Client: The target is a hydrogenase maturation protease from Burkholderiales: MIAPTLIIGYGNPSRGDDALGPMAVEAIGKLAASRPEWGEVEVVTDFQLQIEFVTDLAGRERIVFIDAAASGIGPFSFAPLLPKQDASFTTHALSPATLLAVYRDFHDEDAPPAFLLGIRGYDFDLGIPLSPQAESNLSAAIGMIEDWLSGSKGPASVENQKK

The starting minibinder is: MRRRLTRREYRRALGEFLIEVFELIELAEETGDEEEVARREREVDEFADEVERYAGPALADHFREVRRLAEQKYERRMREVRRARRRR

Predicted structure:
Amino acid sequence: MIAPTLIIGYGNPSRGDDALGPMAVEAIGKLAASRPEWGEVEVVTDFQLQIEFVTDLAGRERIVFIDAAASGIGPFSFAPLLPKQDASFTTHALSPATLLAVYRDFHDEDAPPAFLLGIRGYDFDLGIPLSPQAESNLSAAIGMIEDWLSGSKGPASVENQKK
Amino acid sequence: MRRRLTRREYRRALGEFLIEVFELIELAEETGDEEEVARREREVDEFADEVERYAGPALADHFREVRRLAEQKYERRMREVRRARRRR
């Protein structure tokens, strides 16, 4: 049986706030153990996206990619992800959007609904811990994902900004 | 006893296979050296045979499906490449 939710977090845990993706995935995986209402959730981490992840996308109801964002004004951004073909992806770092384009090309159909969660980070030096602000952003992002998995709130449900 | 790939080893081999397939397509699109393309095709097929042989029953089923899709994509691209070259 394929878990209906796949969450892929990536980044180098030894480089400060680049740990945000892997740390988010680890936290979500632990929470899922006590949240049967989410359905089955498969979590995966790596230092960077690998092309073989394209074989993990089929049959999912929803896919979330999680990484650190080096810029942006909010604690995080969470949005639907569209495929984008990059030139020579076999010789360059693979983006989530490119992975979706590879999926489409390979399967002759669009990938399942996919989303990008970018968690704002600040300091990416080797060997430092997660910065305090990045830790706060991580907590906020995890809270949003909990709500999203529980109620299927989409990116448009980044609500209450008007209050 | 056979030397079976672990799940981790299988996933790495799967990634290598996919990269080789896309690099083969890129090579075929960029070069007119049909002998080089044919040689690379054979190398990719031999690698795929090894993965399938040592993956074990469940992973081999998974790999065969991925391999089938990769072969179909390659065949389509080669028809397009050959068509484009006839017009020259």

Every structure and effect here comes from computational prediction, not measurement.

What does R11N+L14M+E23M+R76Y do?

Consultant: It ranks far worse than the start, with no reliable pose. Binder R11 and R76 originally form salt bridges with target D56 and D108, so removing both positive charges may contribute.

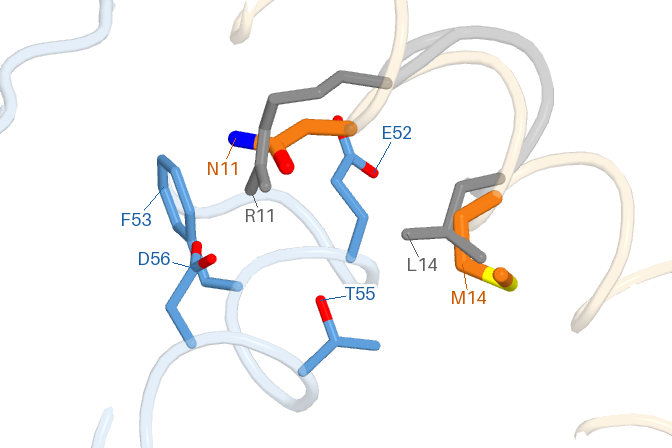
R11N+L14M overlaid on the starting pose near target E52, T55 and D56, with old side chains gray, new ones orange and target residues blue. In every panel, a dashed line is a polar contact in that particular model; the discussion ignores those that don't recur across predictions.

Client: And I19T+F22M+R76M?

Consultant: Binding is predicted to diminish sharply. Binder F22 packs against target I51, F89, V102 and F106, whereas methionine keeps only F89. T19 merely grazes target I51 and T90, and M76 loses the salt bridge. Thinner hydrophobic packing is a plausible cause.

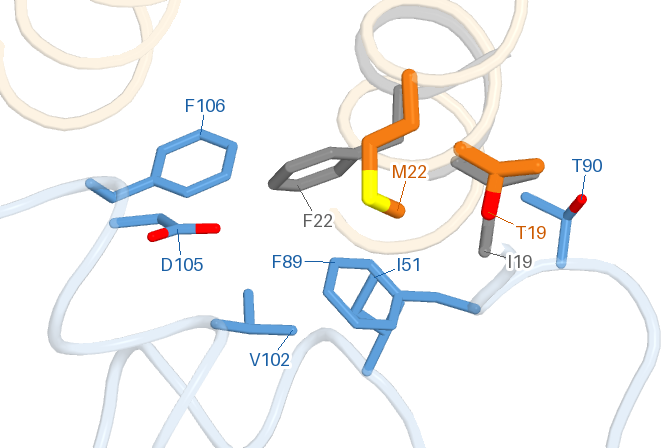
I19T+F22M near target I51, F89, T90 and F106.

Client: What about L14M+I19V+F22D+V66L?

Consultant: This is expected to reduce affinity greatly, and its placement is uncertain. F22D puts a charge where a ring meets greasy target side chains, which is probably costly.

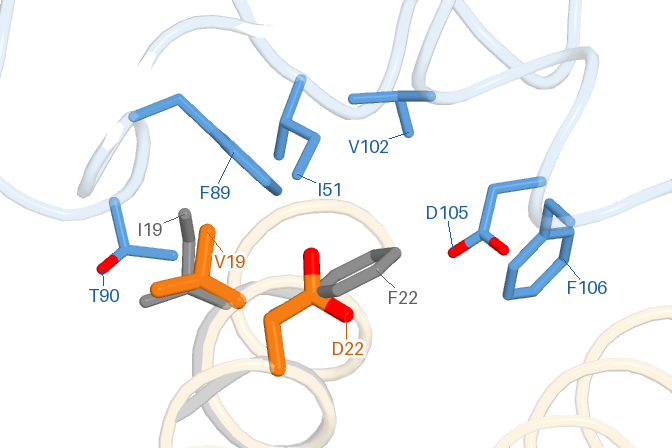
I19V+F22D superimposed on the starting pose by target I51, F89 and V102.

Client: How does I19L+A70G+K73L fare?

Consultant: It ranks far better and becomes the reference. In the binder's third helix, L73 trades lysine's salt bridge with target D105 for packing on target F106, which G70 now hardly touches. In the first helix, L19 retains target I51 and T90. Covering F106 with leucine may help, though no substitution is isolated.

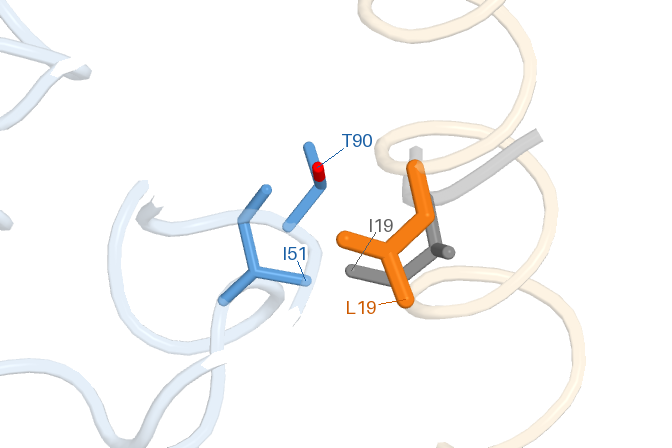
I19L beside target I51 and T90.

Client: From there, L14A+E23D+V66L?

Consultant: A large drop in affinity is expected. The shorter A14 lets go of target E52 and T55, D23 scarcely reaches target T90, and L66 shifts from target F106 to T55. The first helix seems to lose support at both ends of its binding face.

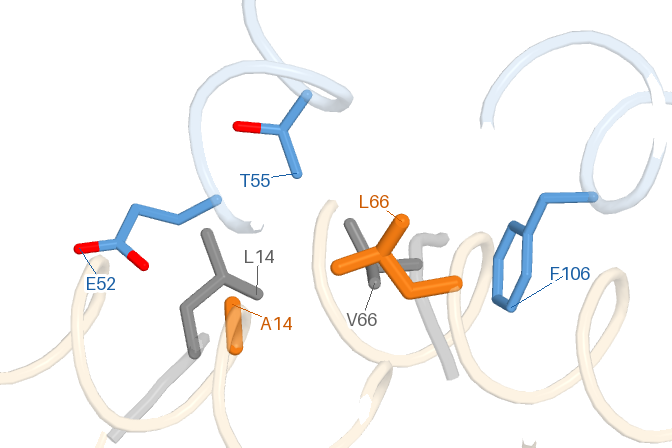
L14A+V66L with target E52, T55 and F106.

Client: What happens with G15I+V66S+L73R+R76M?

Consultant: It ranks far below the reference, without a dependable pose. The substitutions remove hydrophobic side chains from target F106, along with R76's hydrogen bond to the target D105 backbone. Either could matter.

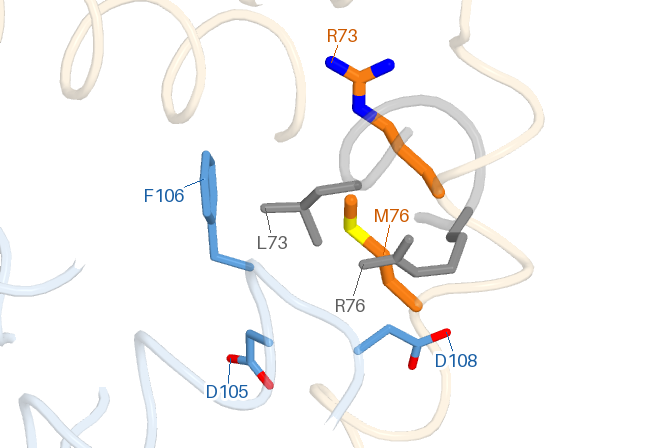
L73R+R76M laid over the reference pose near target D105, F106 and D108.

Client: And F22L+L69A+L73I+R76I?

Consultant: Binding is predicted to diminish greatly, and the arrangement is unresolved. All the new residues are hydrophobic, but binder positions 22 and 69 shrink and 73 changes shape, suggesting that fit matters as well as greasiness.

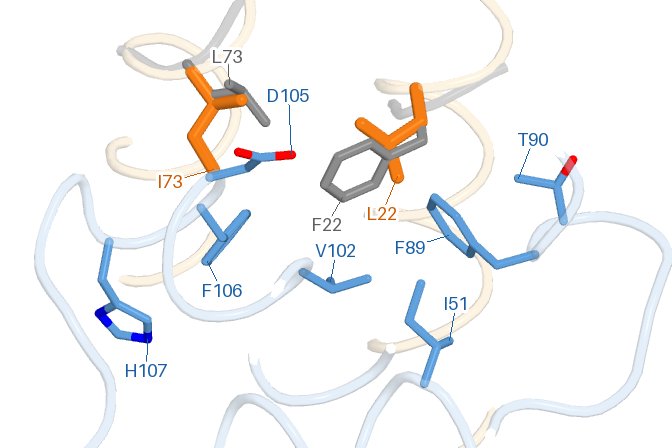
F22L+L73I overlaid on the reference pose by target F89, V102 and F106.

Client: What about R11K+E23A+L69I+R76Y?

Consultant: That design ranks much worse. K11 preserves the salt bridge to target D56, and I69 still rests on target F106. The likelier liabilities are A23, which only brushes target T90, and Y76, which loses arginine's hold on target D105 and D108.

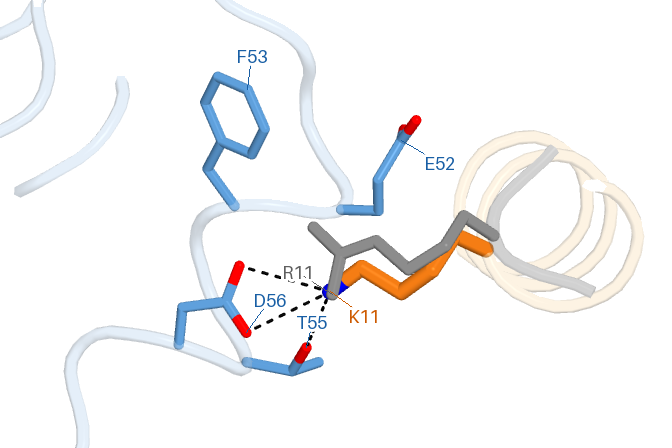
R11K near target E52 and D56.

Client: How about G15E+F22M+V66I+G70Y?

Consultant: It is expected to reduce affinity markedly, with no trustworthy pose. Binder G15 lies close to target I51 and E52, and G70 close to target F106. Larger residues might crowd them, and E15 could repel E52.

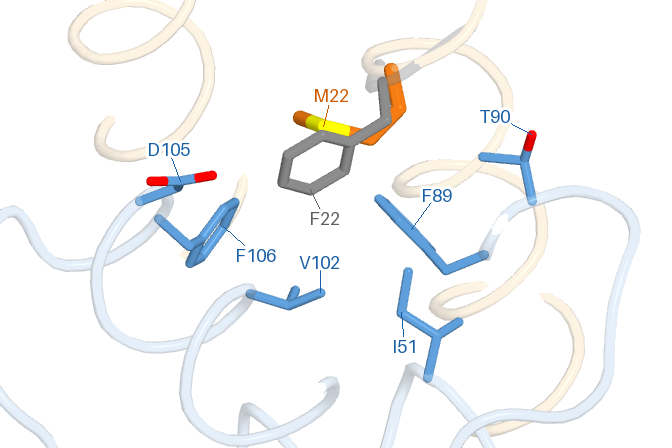
F22M superimposed on the reference pose near target F89, V102 and F106.

Client: And R11N+E23Q+L69N?

Consultant: Predicted binding diminishes steeply. Neutral N11 gives up the salt bridge to target D56. Q23 still contacts target T90 and N69 target F106, although a small polar amide is probably a poorer partner for that ring than leucine.

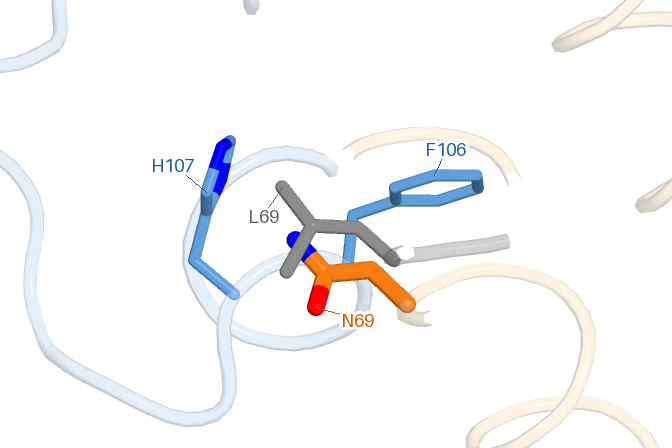
L69N beside target F106 and H107.

Client: What does G15A+F22L+E26R+L73I give?

Consultant: A far worse ranking. L22 packs on target F106 instead of F89, V102 and D105, while R26 finds no lasting partner. A15 gains target E52 and I73 adds target D105, apparently too little to offset the missing ring.

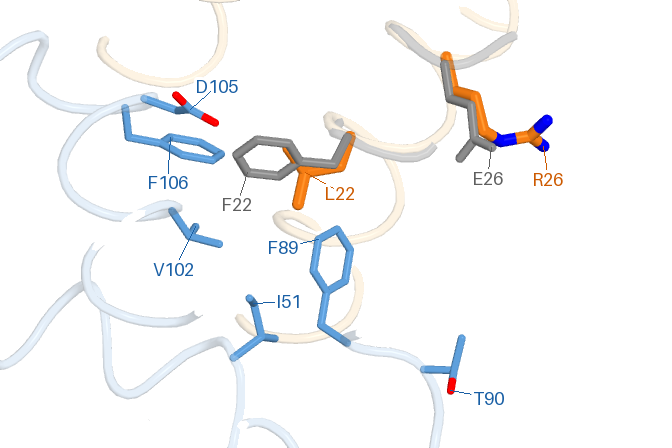
F22L+E26R near target F89, T90, V102 and F106.

Client: How does L18I+V66A+L69K+Y74F compare?

Consultant: It is predicted to boost binding and becomes the reference. K69 keeps leucine's packing on target F106 and adds packing and a hydrogen bond with target H107. Lysine's long carbon chain and polar tip suit that pairing and may explain the gain. I18 retains target I51, E52 and F106, A66 loosens its contact with F106, and position 74 still has no steady partner.

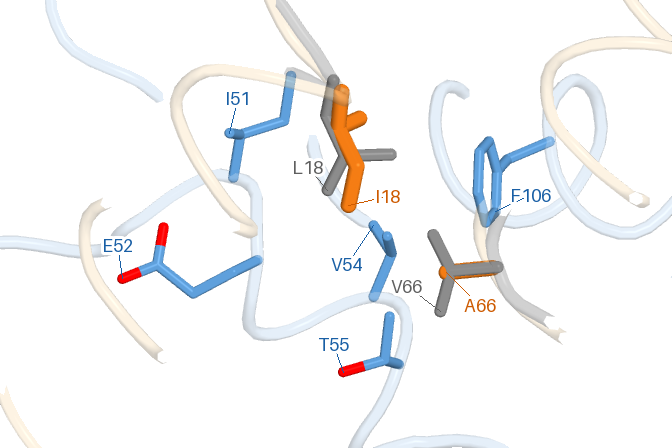
L18I+V66A with target I51, E52, T55 and F106.

Client: Building on that, E23H+G70M+R76Y?

Consultant: It ranks worse. H23 keeps target T90, and M70 gains target F106 while binder L73 loses it. Y76 forfeits arginine's salt bridge to target D108 and hydrogen bond to the D105 backbone, a plausible cost.

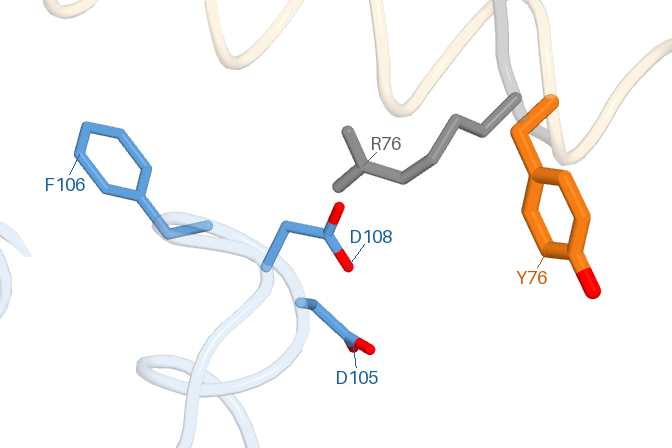
R76Y near target D105, F106 and D108.

Client: And K69V+R76S+R77M?

Consultant: Expected affinity falls a long way, and no convincing pose emerges. These substitutions strip positive charges from the binder's third helix, where they engage target H107, D108 and D105, respectively. That acidic stretch probably favors basic partners.

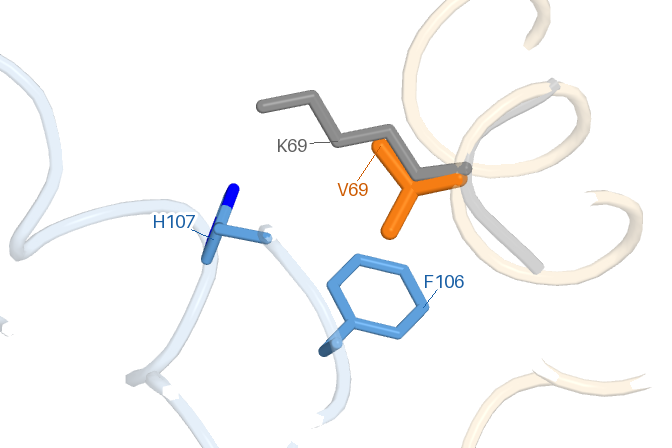
K69V laid over the reference pose by target F106 and H107.

Client: What about L14F+E23L+A66L+R76Q?

Consultant: Binding is predicted to diminish substantially. F14 keeps target T55 but loses E52, L23 stays on target T90, and L66 packs against target F106. Q76 disengages, and binder K69 swaps its hydrogen bond to target H107 for a salt bridge with D108, seemingly an inadequate replacement.

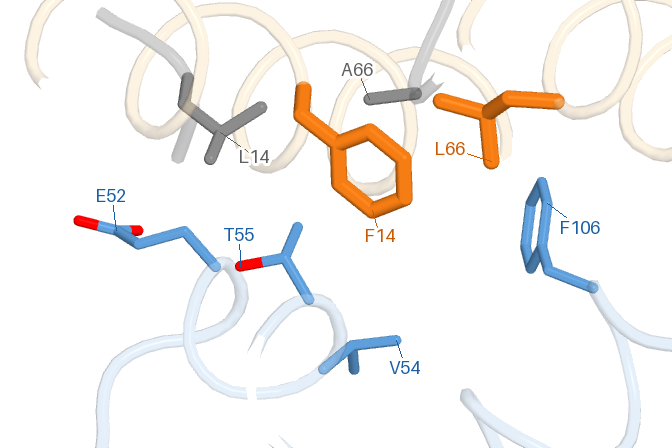
L14F+A66L near target E52, T55 and F106.

Client: How does L19V+H62P+K69W do?

Consultant: It ranks far worse. V19 still touches target T90. W69 covers target F106 and H107 but lacks lysine's hydrogen bond. P62 loses histidine's contact with target T55, and proline may also distort the binder's helix.

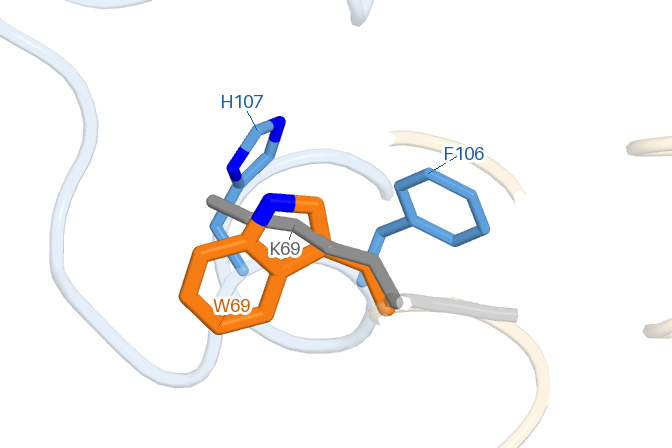
K69W beside target F106 and H107.

Client: And L14P+L19V+F22L+R76K?

Consultant: This is expected to reduce affinity severely, and the pose is unreliable. Proline could disrupt the first helix where L14 meets target E52 and T55. The F22 ring also goes, so K76's retained charge cannot be judged separately.

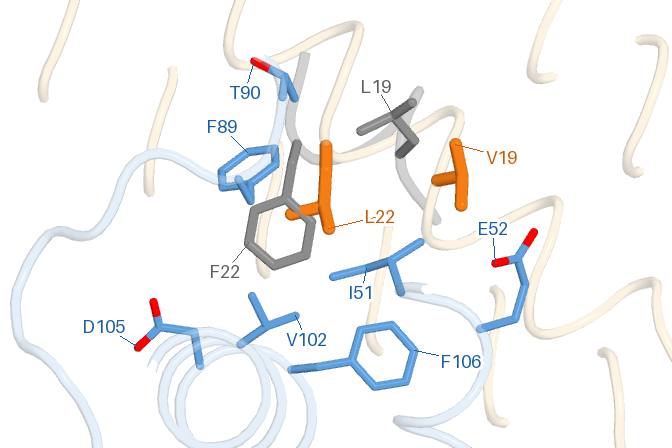
L19V+F22L overlaid on the reference pose near target I51, F89 and T90.

Client: What about L14W+L19M+E23K+R76H?

Consultant: It ranks much worse. W14 adds target V54, M19 adds target I51 and F89, and K23 keeps target T90. However, H76 loses target D105 and D108, and binder K69's hydrogen bond to target H107 disappears. Extra packing apparently does not compensate.

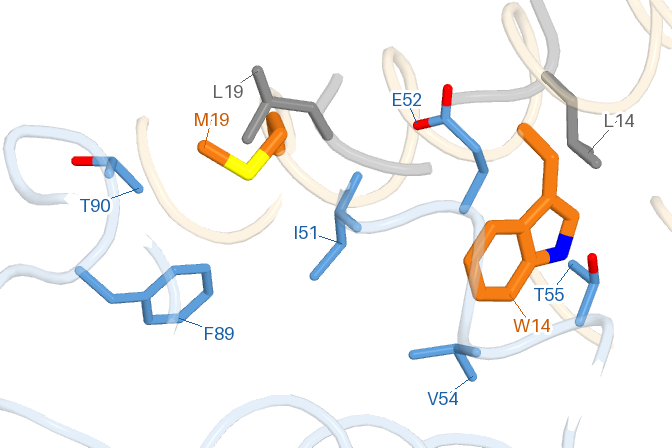
L14W+L19M with target I51, V54, T55 and F89.

Client: Which design is best overall?

Consultant: The one carrying L18I+I19L+V66A+L69K+A70G+K73L+Y74F. It ranks far better than the start, with a confidently predicted interface: MRRRLTRREYRRALGEFILEVFELIELAEETGDEEEVARREREVDEFADEVERYAGPALADHFREARRKGEQLFERRMREVRRARRRR

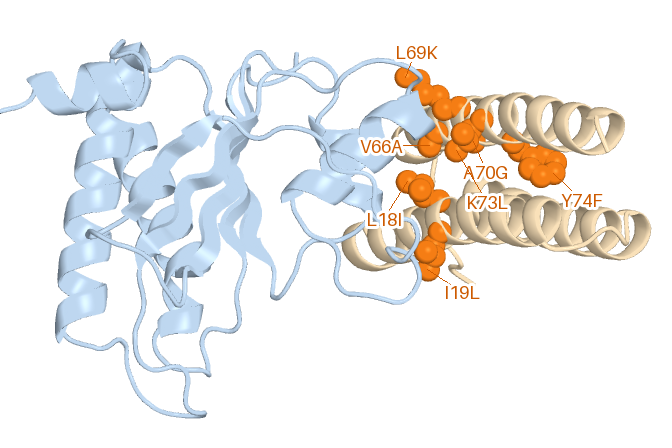
The final complex, with the target pale blue, the binder pale orange and substituted side chains as orange spheres.

Client: What does this target want from a binder?

Consultant: The predictions favor a hydrophobic center bordered by basic residues. On the binder, that means phenylalanine at 22 against target F89 and V102, and aliphatic side chains at 14, 18, 19 and 73 against target T55, I51, T90 and F106. Around these, arginines at 11, 76 and 77 pair with target D56, D108 and D105, while lysine at 69 spans target F106 and H107.

They disfavor replacing F22 or R76, shortening the side chains at 14 or 23, and putting proline in the binding helices. Added bulk is no guarantee of better predicted binding. Because substitutions always come in groups, each preference remains an inference.